Student: The target is urease subunit gamma from Staphylococcus aureus: MHFTQREQDKLMIVVAAEVARRRKARGLKLNHPEALALISDELLEGARDGKTVAELMSYGRQILNKEDVMDGVEHMITDIEIEATFPDGTKLITVHHPIV

The starting antibody Fv is: VH: EVQLLESGGGLVQPGGSLRLSCAASGFTSGDYRDSWVRQAPGKGLEWVSSIRSSDGSTYYADSVKGRFTISRDNSKNTLYLQMNSLRAEDTAVYYCARDFYSGSGNKNSGLVWGQGTTVTVSS VL: QAVLTQPASLSASPGASASLTCTLRSGISAGAQNIYWYQQKPGSPPQYLLRYLSAYLKQQGSGVPSRFSGSKDASANAGILLISGLQSEDEADYYCMIELDQVKVFGGGTKLTVL

Where do they meet?

Tutor: On a largely helical surface. Nothing here is measured: structures and outcomes alike are computed predictions. Numbering runs sequentially along each chain. VH faces target Lys24, Lys29 and Asn65 through Glu67, while VL covers target Glu42 and a patch from Glu55 to Ile63. The starting design is our current lead.

Student: What do VH G103L and VL E99D do?

Tutor: Predicted binding is about the same, so neither is kept. VH Leu103 packs against target Ile63, Leu64 and Asp68, where glycine offered little, and VL Asp99 gains a backbone hydrogen bond to target Gln62. The contacts don't explain why these additions bring no benefit.

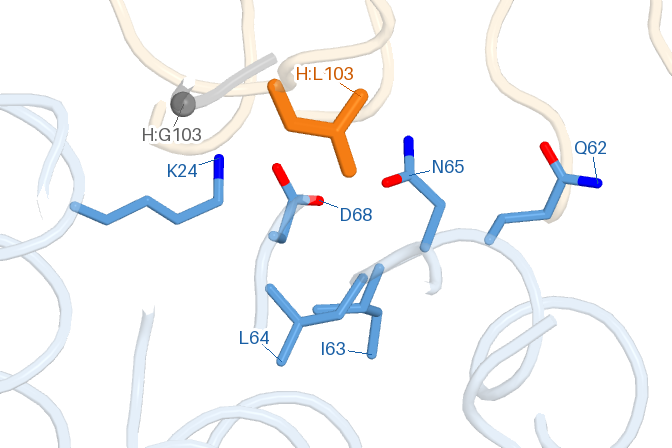
VH G103L near target Lys24, Ile63, Leu64 and Asp68, with the old residue gray, the new orange and the target's blue. Throughout, dashed lines are the polar contacts of just the one model drawn; the description keeps to bonds found in a majority of the models.

Student: And VH S102Q with VL N34Y and E99L?

Tutor: This candidate is predicted to bind far worse, and its pose is too uncertain to interpret. In the current lead, VH Ser102 hydrogen-bonds to target Lys24, and VL Asn34 to both backbone and side chain of target Gln62, which VL Glu99 grazes. Larger side chains may disrupt those bonds.

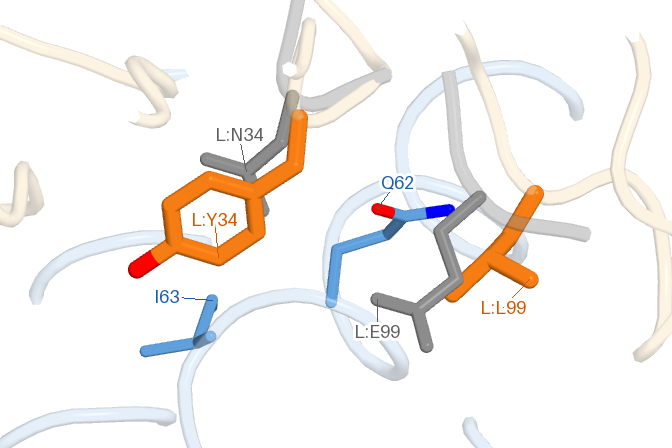
VL N34Y and E99L with target Gln62 and Ile63.

Student: What about VL L57H and E99S?

Tutor: They are expected to hurt, though with some doubt. VL Leu57 lies against target Glu42 and Ile63; histidine hydrogen-bonds to the glutamate but leaves the isoleucine, perhaps a poor trade. VL Ser99 remains marginal to the interface.

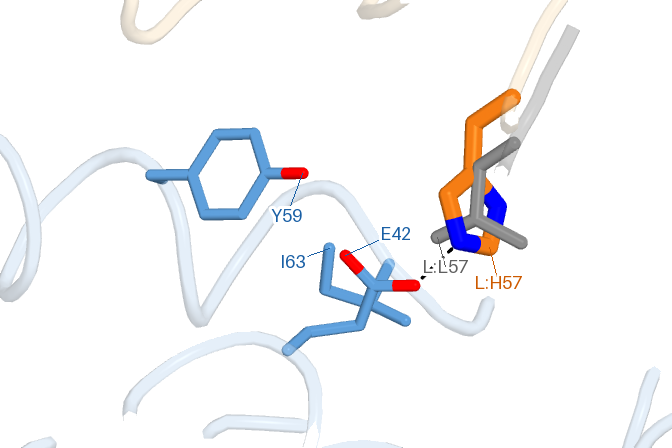
VL L57H with target Glu42, Tyr59 and Ile63.

Student: How do VL S29N, L53V and D101W fare?

Tutor: Binding is predicted to be much weaker, with no reliable pose. VL Ser29 had hydrogen-bonded to target Glu55, VL Leu53 covered target Tyr59, Gln62 and Ile63, and VL Asp101 brushed target Arg61. Any of these mutations could be responsible.

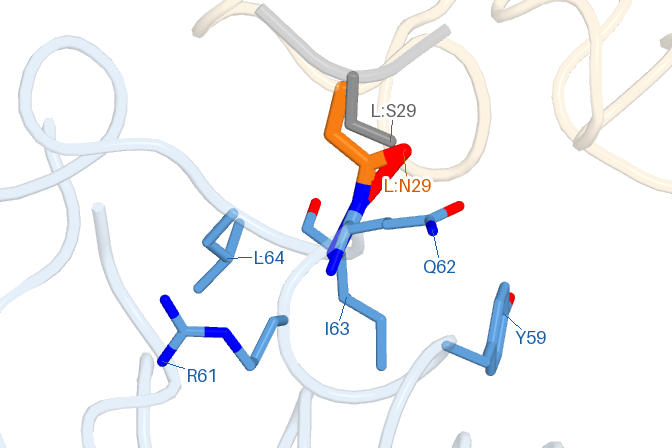
VL S29N with target Tyr59, Arg61 and Gln62.

Student: What happens with VH S104G plus VL G31L and Q33Y?

Tutor: The candidate is predicted to bind better and becomes the current lead. VL Leu31 packs against target Glu55, which glycine hardly reached. VL Tyr33 exchanges glutamine's hydrogen bond to target Ser58 for packing across target Ser58 and Gln62. VH Gly104 stays peripheral, while VH Arg33 takes over from VH Arg52 in pairing with target Glu67. Fuller coverage of the helix plausibly helps, though no mutation can be credited alone.

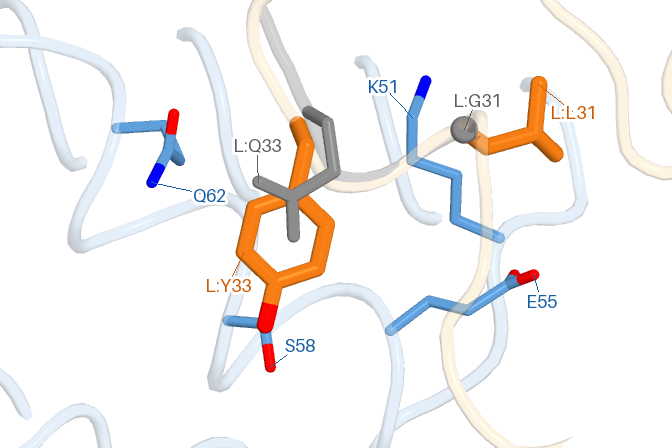
VL Q33Y and G31L with target Lys51, Glu55, Ser58 and Gln62.

Student: And VH Y101F with G105P?

Tutor: Little change is predicted, so the current lead stays. VH Phe101 rests against target Asn65 and Glu67 as tyrosine does, suggesting the hydroxyl is dispensable. VH Pro105 gives up only a faint contact with target Gly27.

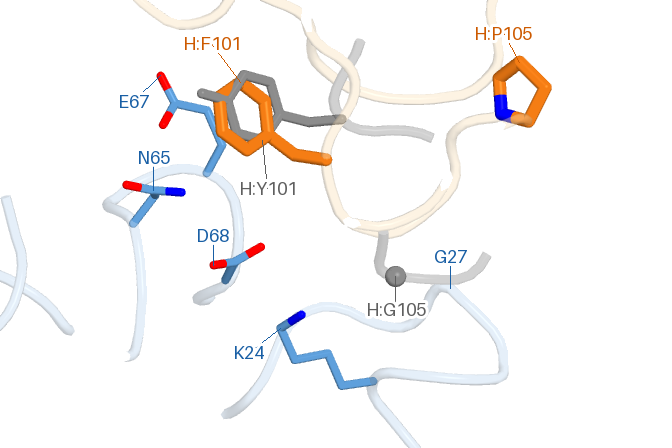
VH Y101F and G105P with target Gly27, Asn65 and Glu67.

Student: What of VH G103Y with VL S29Y and L57N?

Tutor: Together they are expected to hurt. VH Tyr103 gains hydrogen bonds to target Lys29 and Glu67, but VL Tyr29 loses serine's bond to target Glu55, and VL Asn57 abandons leucine's packing against target Glu42 and Ile63. The VL losses may outweigh the gain.

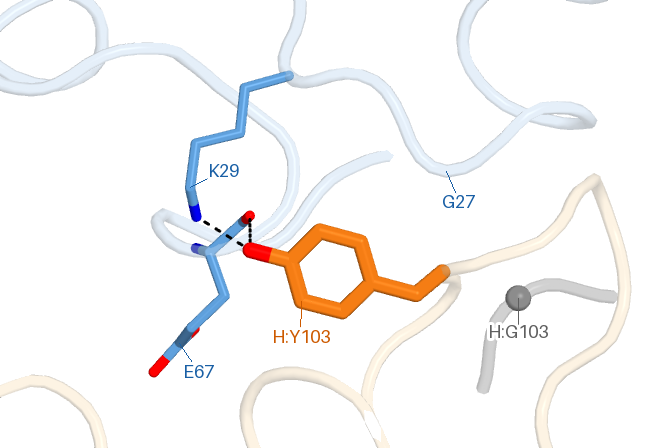
VH G103Y with target Gly27, Lys29 and Glu67.

Student: How about VH D31N and VL S29N?

Tutor: That candidate is predicted to bind far more weakly. VL Asn29 preserves serine's contacts with target Glu55, although VL Ala32 loses its own. VH Asn31 still touches target Glu67 but, being neutral, loses the salt bridge to target Lys29. That missing charge seems the likelier cause.

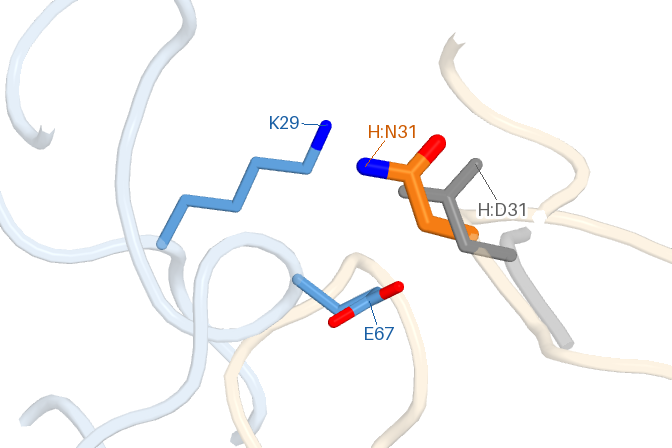
VH D31N with target Lys29 and Glu67.

Student: And VH D55G with G104T?

Tutor: They are expected to make little difference and aren't kept. VH Gly55 drops the salt bridge to target Lys66, and VH Thr104, like glycine, only skims the surface. Apparently not every salt bridge matters equally, though VH Arg52 pairing with target Glu67 may compensate.

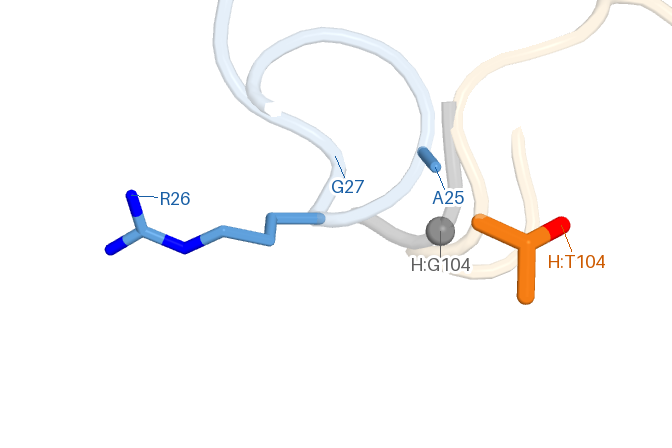
VH G104T with target Ala25, Arg26 and Gly27.

Student: What do VH R52E and K107S do?

Tutor: They are expected to hurt badly. Neither new residue contacts the target steadily, nor did VH Lys107. Replacing VH Arg52 removes a positive charge beside target Lys66, yet the pose shifts, breaking the salt bridges of VH Asp31 and Arg33. Perhaps glutamate is repelled by target Glu67.

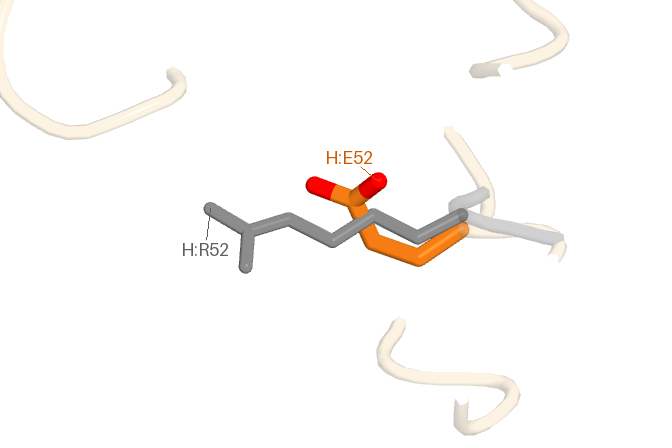
VH R52E, with no target residue close enough to draw.

Student: What about VH G104E and VL L53V?

Tutor: Much weaker binding is predicted. VH Glu104 gains a backbone hydrogen bond with target Ala25, but VL Val53 keeps only target Tyr59, losing Gln62 and Ile63. Valine may be too short to span that patch. VH Arg33 also loses its salt bridge.

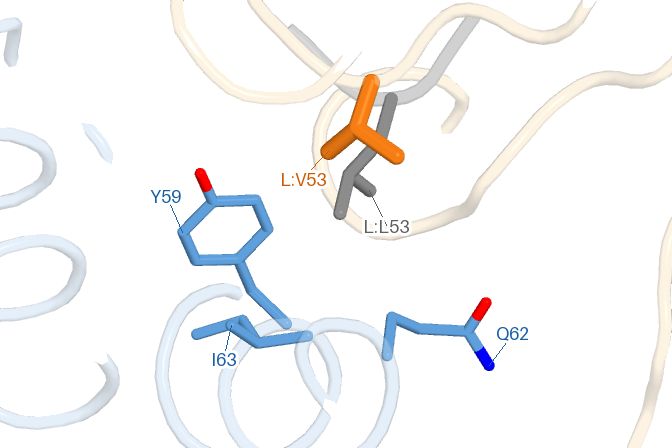
VL L53V with target Tyr59, Gln62 and Ile63.

Student: And VH K107R with VL Y33E?

Tutor: This candidate is predicted to bind far worse. Unlike lysine, VH Arg107 hydrogen-bonds to target Gln62, Leu64 and Asn65. However, VL Glu33 replaces the ring's packing across target Ser58 and Gln62 with a hydrogen bond to the serine. Extra polar contacts seem a poor substitute for that aromatic cover.

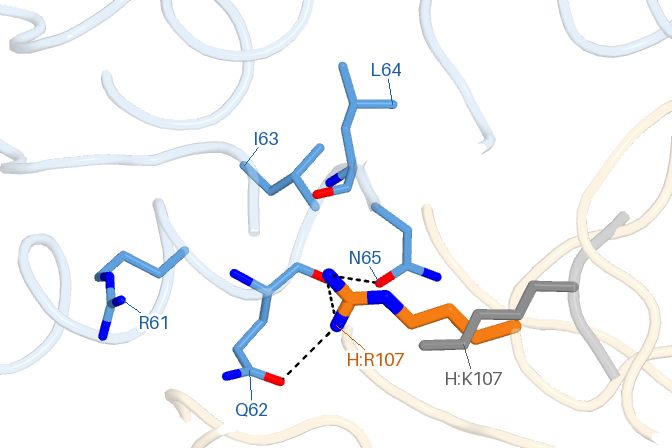
VH K107R with target Gln62, Leu64 and Asn65.

Student: How do VL S29Y and L31E compare?

Tutor: They are expected to hurt slightly. VL Tyr29 touches target Ala54 and Glu55 but lacks serine's hydrogen bond. VL Glu31 loses leucine's packing against target Glu55, possibly because the two acids repel.

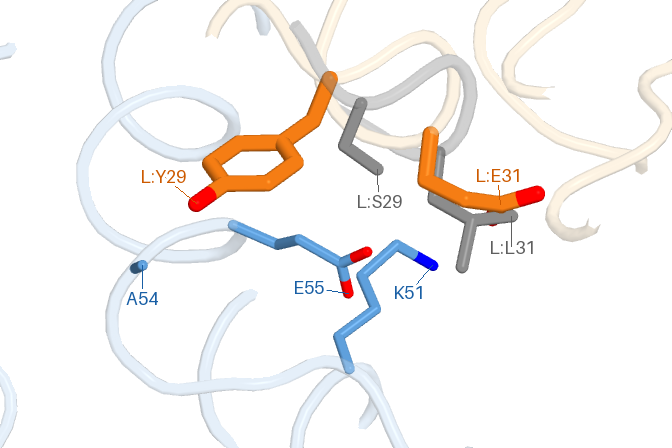
VL S29Y and L31E with target Lys51, Ala54 and Glu55.

Student: What happens with VL S54K and L57R?

Tutor: Predicted binding is far worse, and no trustworthy pose emerges. VL Ser54 had only grazed target Glu42 and Tyr59, while VL Leu57 lay against target Glu42 and Ile63. Long, charged side chains may not fit this partly hydrophobic spot, despite the nearby acid.

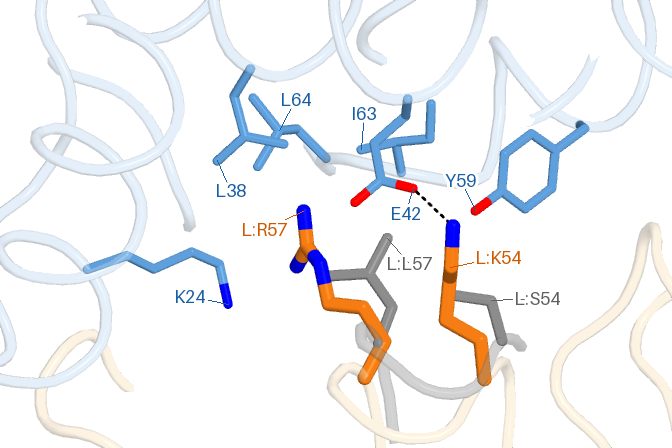
VL L57R and S54K with target Glu42, Tyr59 and Ile63.

Student: And VH N108P with VL Y56R?

Tutor: This candidate is predicted to bind slightly more tightly and becomes the current lead. Where tyrosine scarcely met target Glu42, VL Arg56 forms salt bridges with target Glu42 and Asp49 and lies against Glu45. Matching this acidic cluster probably helps. VH position 108 has no steady contact either way, though proline could act indirectly.

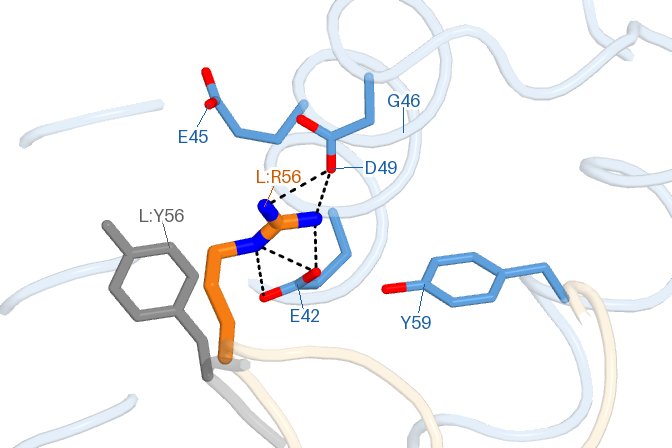
VL Y56R with target Glu42, Glu45 and Asp49.

Student: What about VH D99K and S102G?

Tutor: They are expected to help a little, and both join the current lead. Neither replaced residue was in steady contact, nor is VH Lys99, and VH Gly102 merely brushes target Gly27 and Asp68. VH Gly105 gains a backbone hydrogen bond with target Ala25, so the loop may settle differently, but direct contacts explain little.

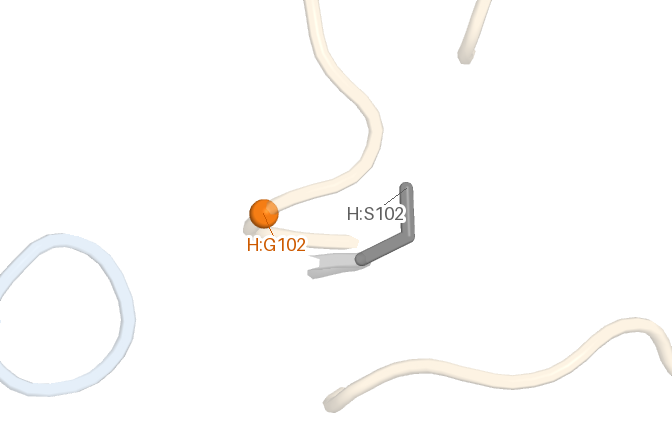
VH S102G, with no target residue near enough to show.

Student: And VH G102L with VL A32L?

Tutor: The candidate is predicted to bind much more weakly. VH Leu102 now packs against target Gly27. VL Leu32 reaches target Lys51 but loses alanine's contact with target Ser58. VL Ser29 also lets go of target Glu55, and the VH Gly105 backbone bond disappears, suggesting that added bulk displaces neighbours.

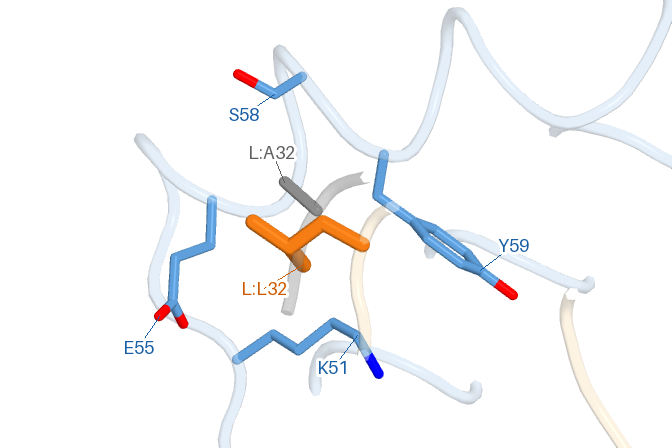
VL A32L with target Lys51, Glu55, Ser58 and Tyr59.

Student: Which design comes out best overall?

Tutor: The one carrying VH D99K, S102G, S104G and N108P with VL G31L, Q33Y and Y56R. It has a confidently modelled interface and is predicted to bind far better than the start: VH: EVQLLESGGGLVQPGGSLRLSCAASGFTSGDYRDSWVRQAPGKGLEWVSSIRSSDGSTYYADSVKGRFTISRDNSKNTLYLQMNSLRAEDTAVYYCARKFYGGGGNKPSGLVWGQGTTVTVSS VL: QAVLTQPASLSASPGASASLTCTLRSGISALAYNIYWYQQKPGSPPQYLLRYLSARLKQQGSGVPSRFSGSKDASANAGILLISGLQSEDEADYYCMIELDQVKVFGGGTKLTVL

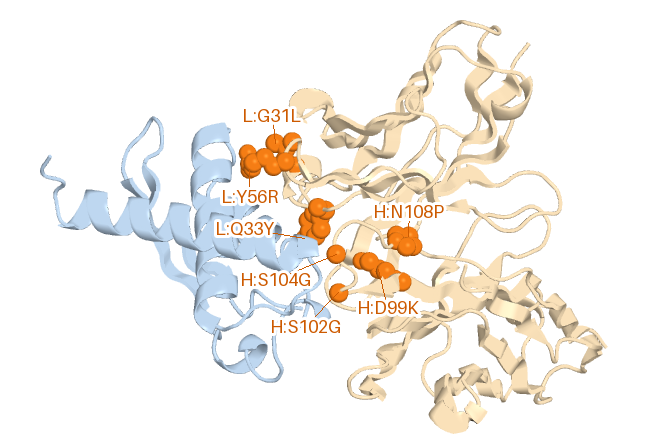
The final complex, with the target pale blue, the binder pale orange and side chains that differ from the start as orange spheres.

Student: What does this target want from a binder?

Tutor: The mutations come in groups, so individual preferences are inferences. The predictions favor covering target Glu55, Ser58, Tyr59 and Gln62 with hydrophobic VL Leu31 and Leu53, small VL Ala32 and aromatic VL Tyr33, flanked by hydrogen bonds from VL Ser29 and Asn34. They also favor VL Leu57 against target Glu42 and retain a ring at VH position 101.

Around that packing, they favor complementary charges: VH Asp31 for target Lys29, VH Arg33 for target Glu67, and VL Arg56 for target Glu42 and Asp49. They argue against neutralizing VH Asp31, shortening VL Leu53, making VL Leu57 polar, enlarging VL Ala32 and VH Gly102 together, or placing acids at VH position 52 or VL positions 31 and 33.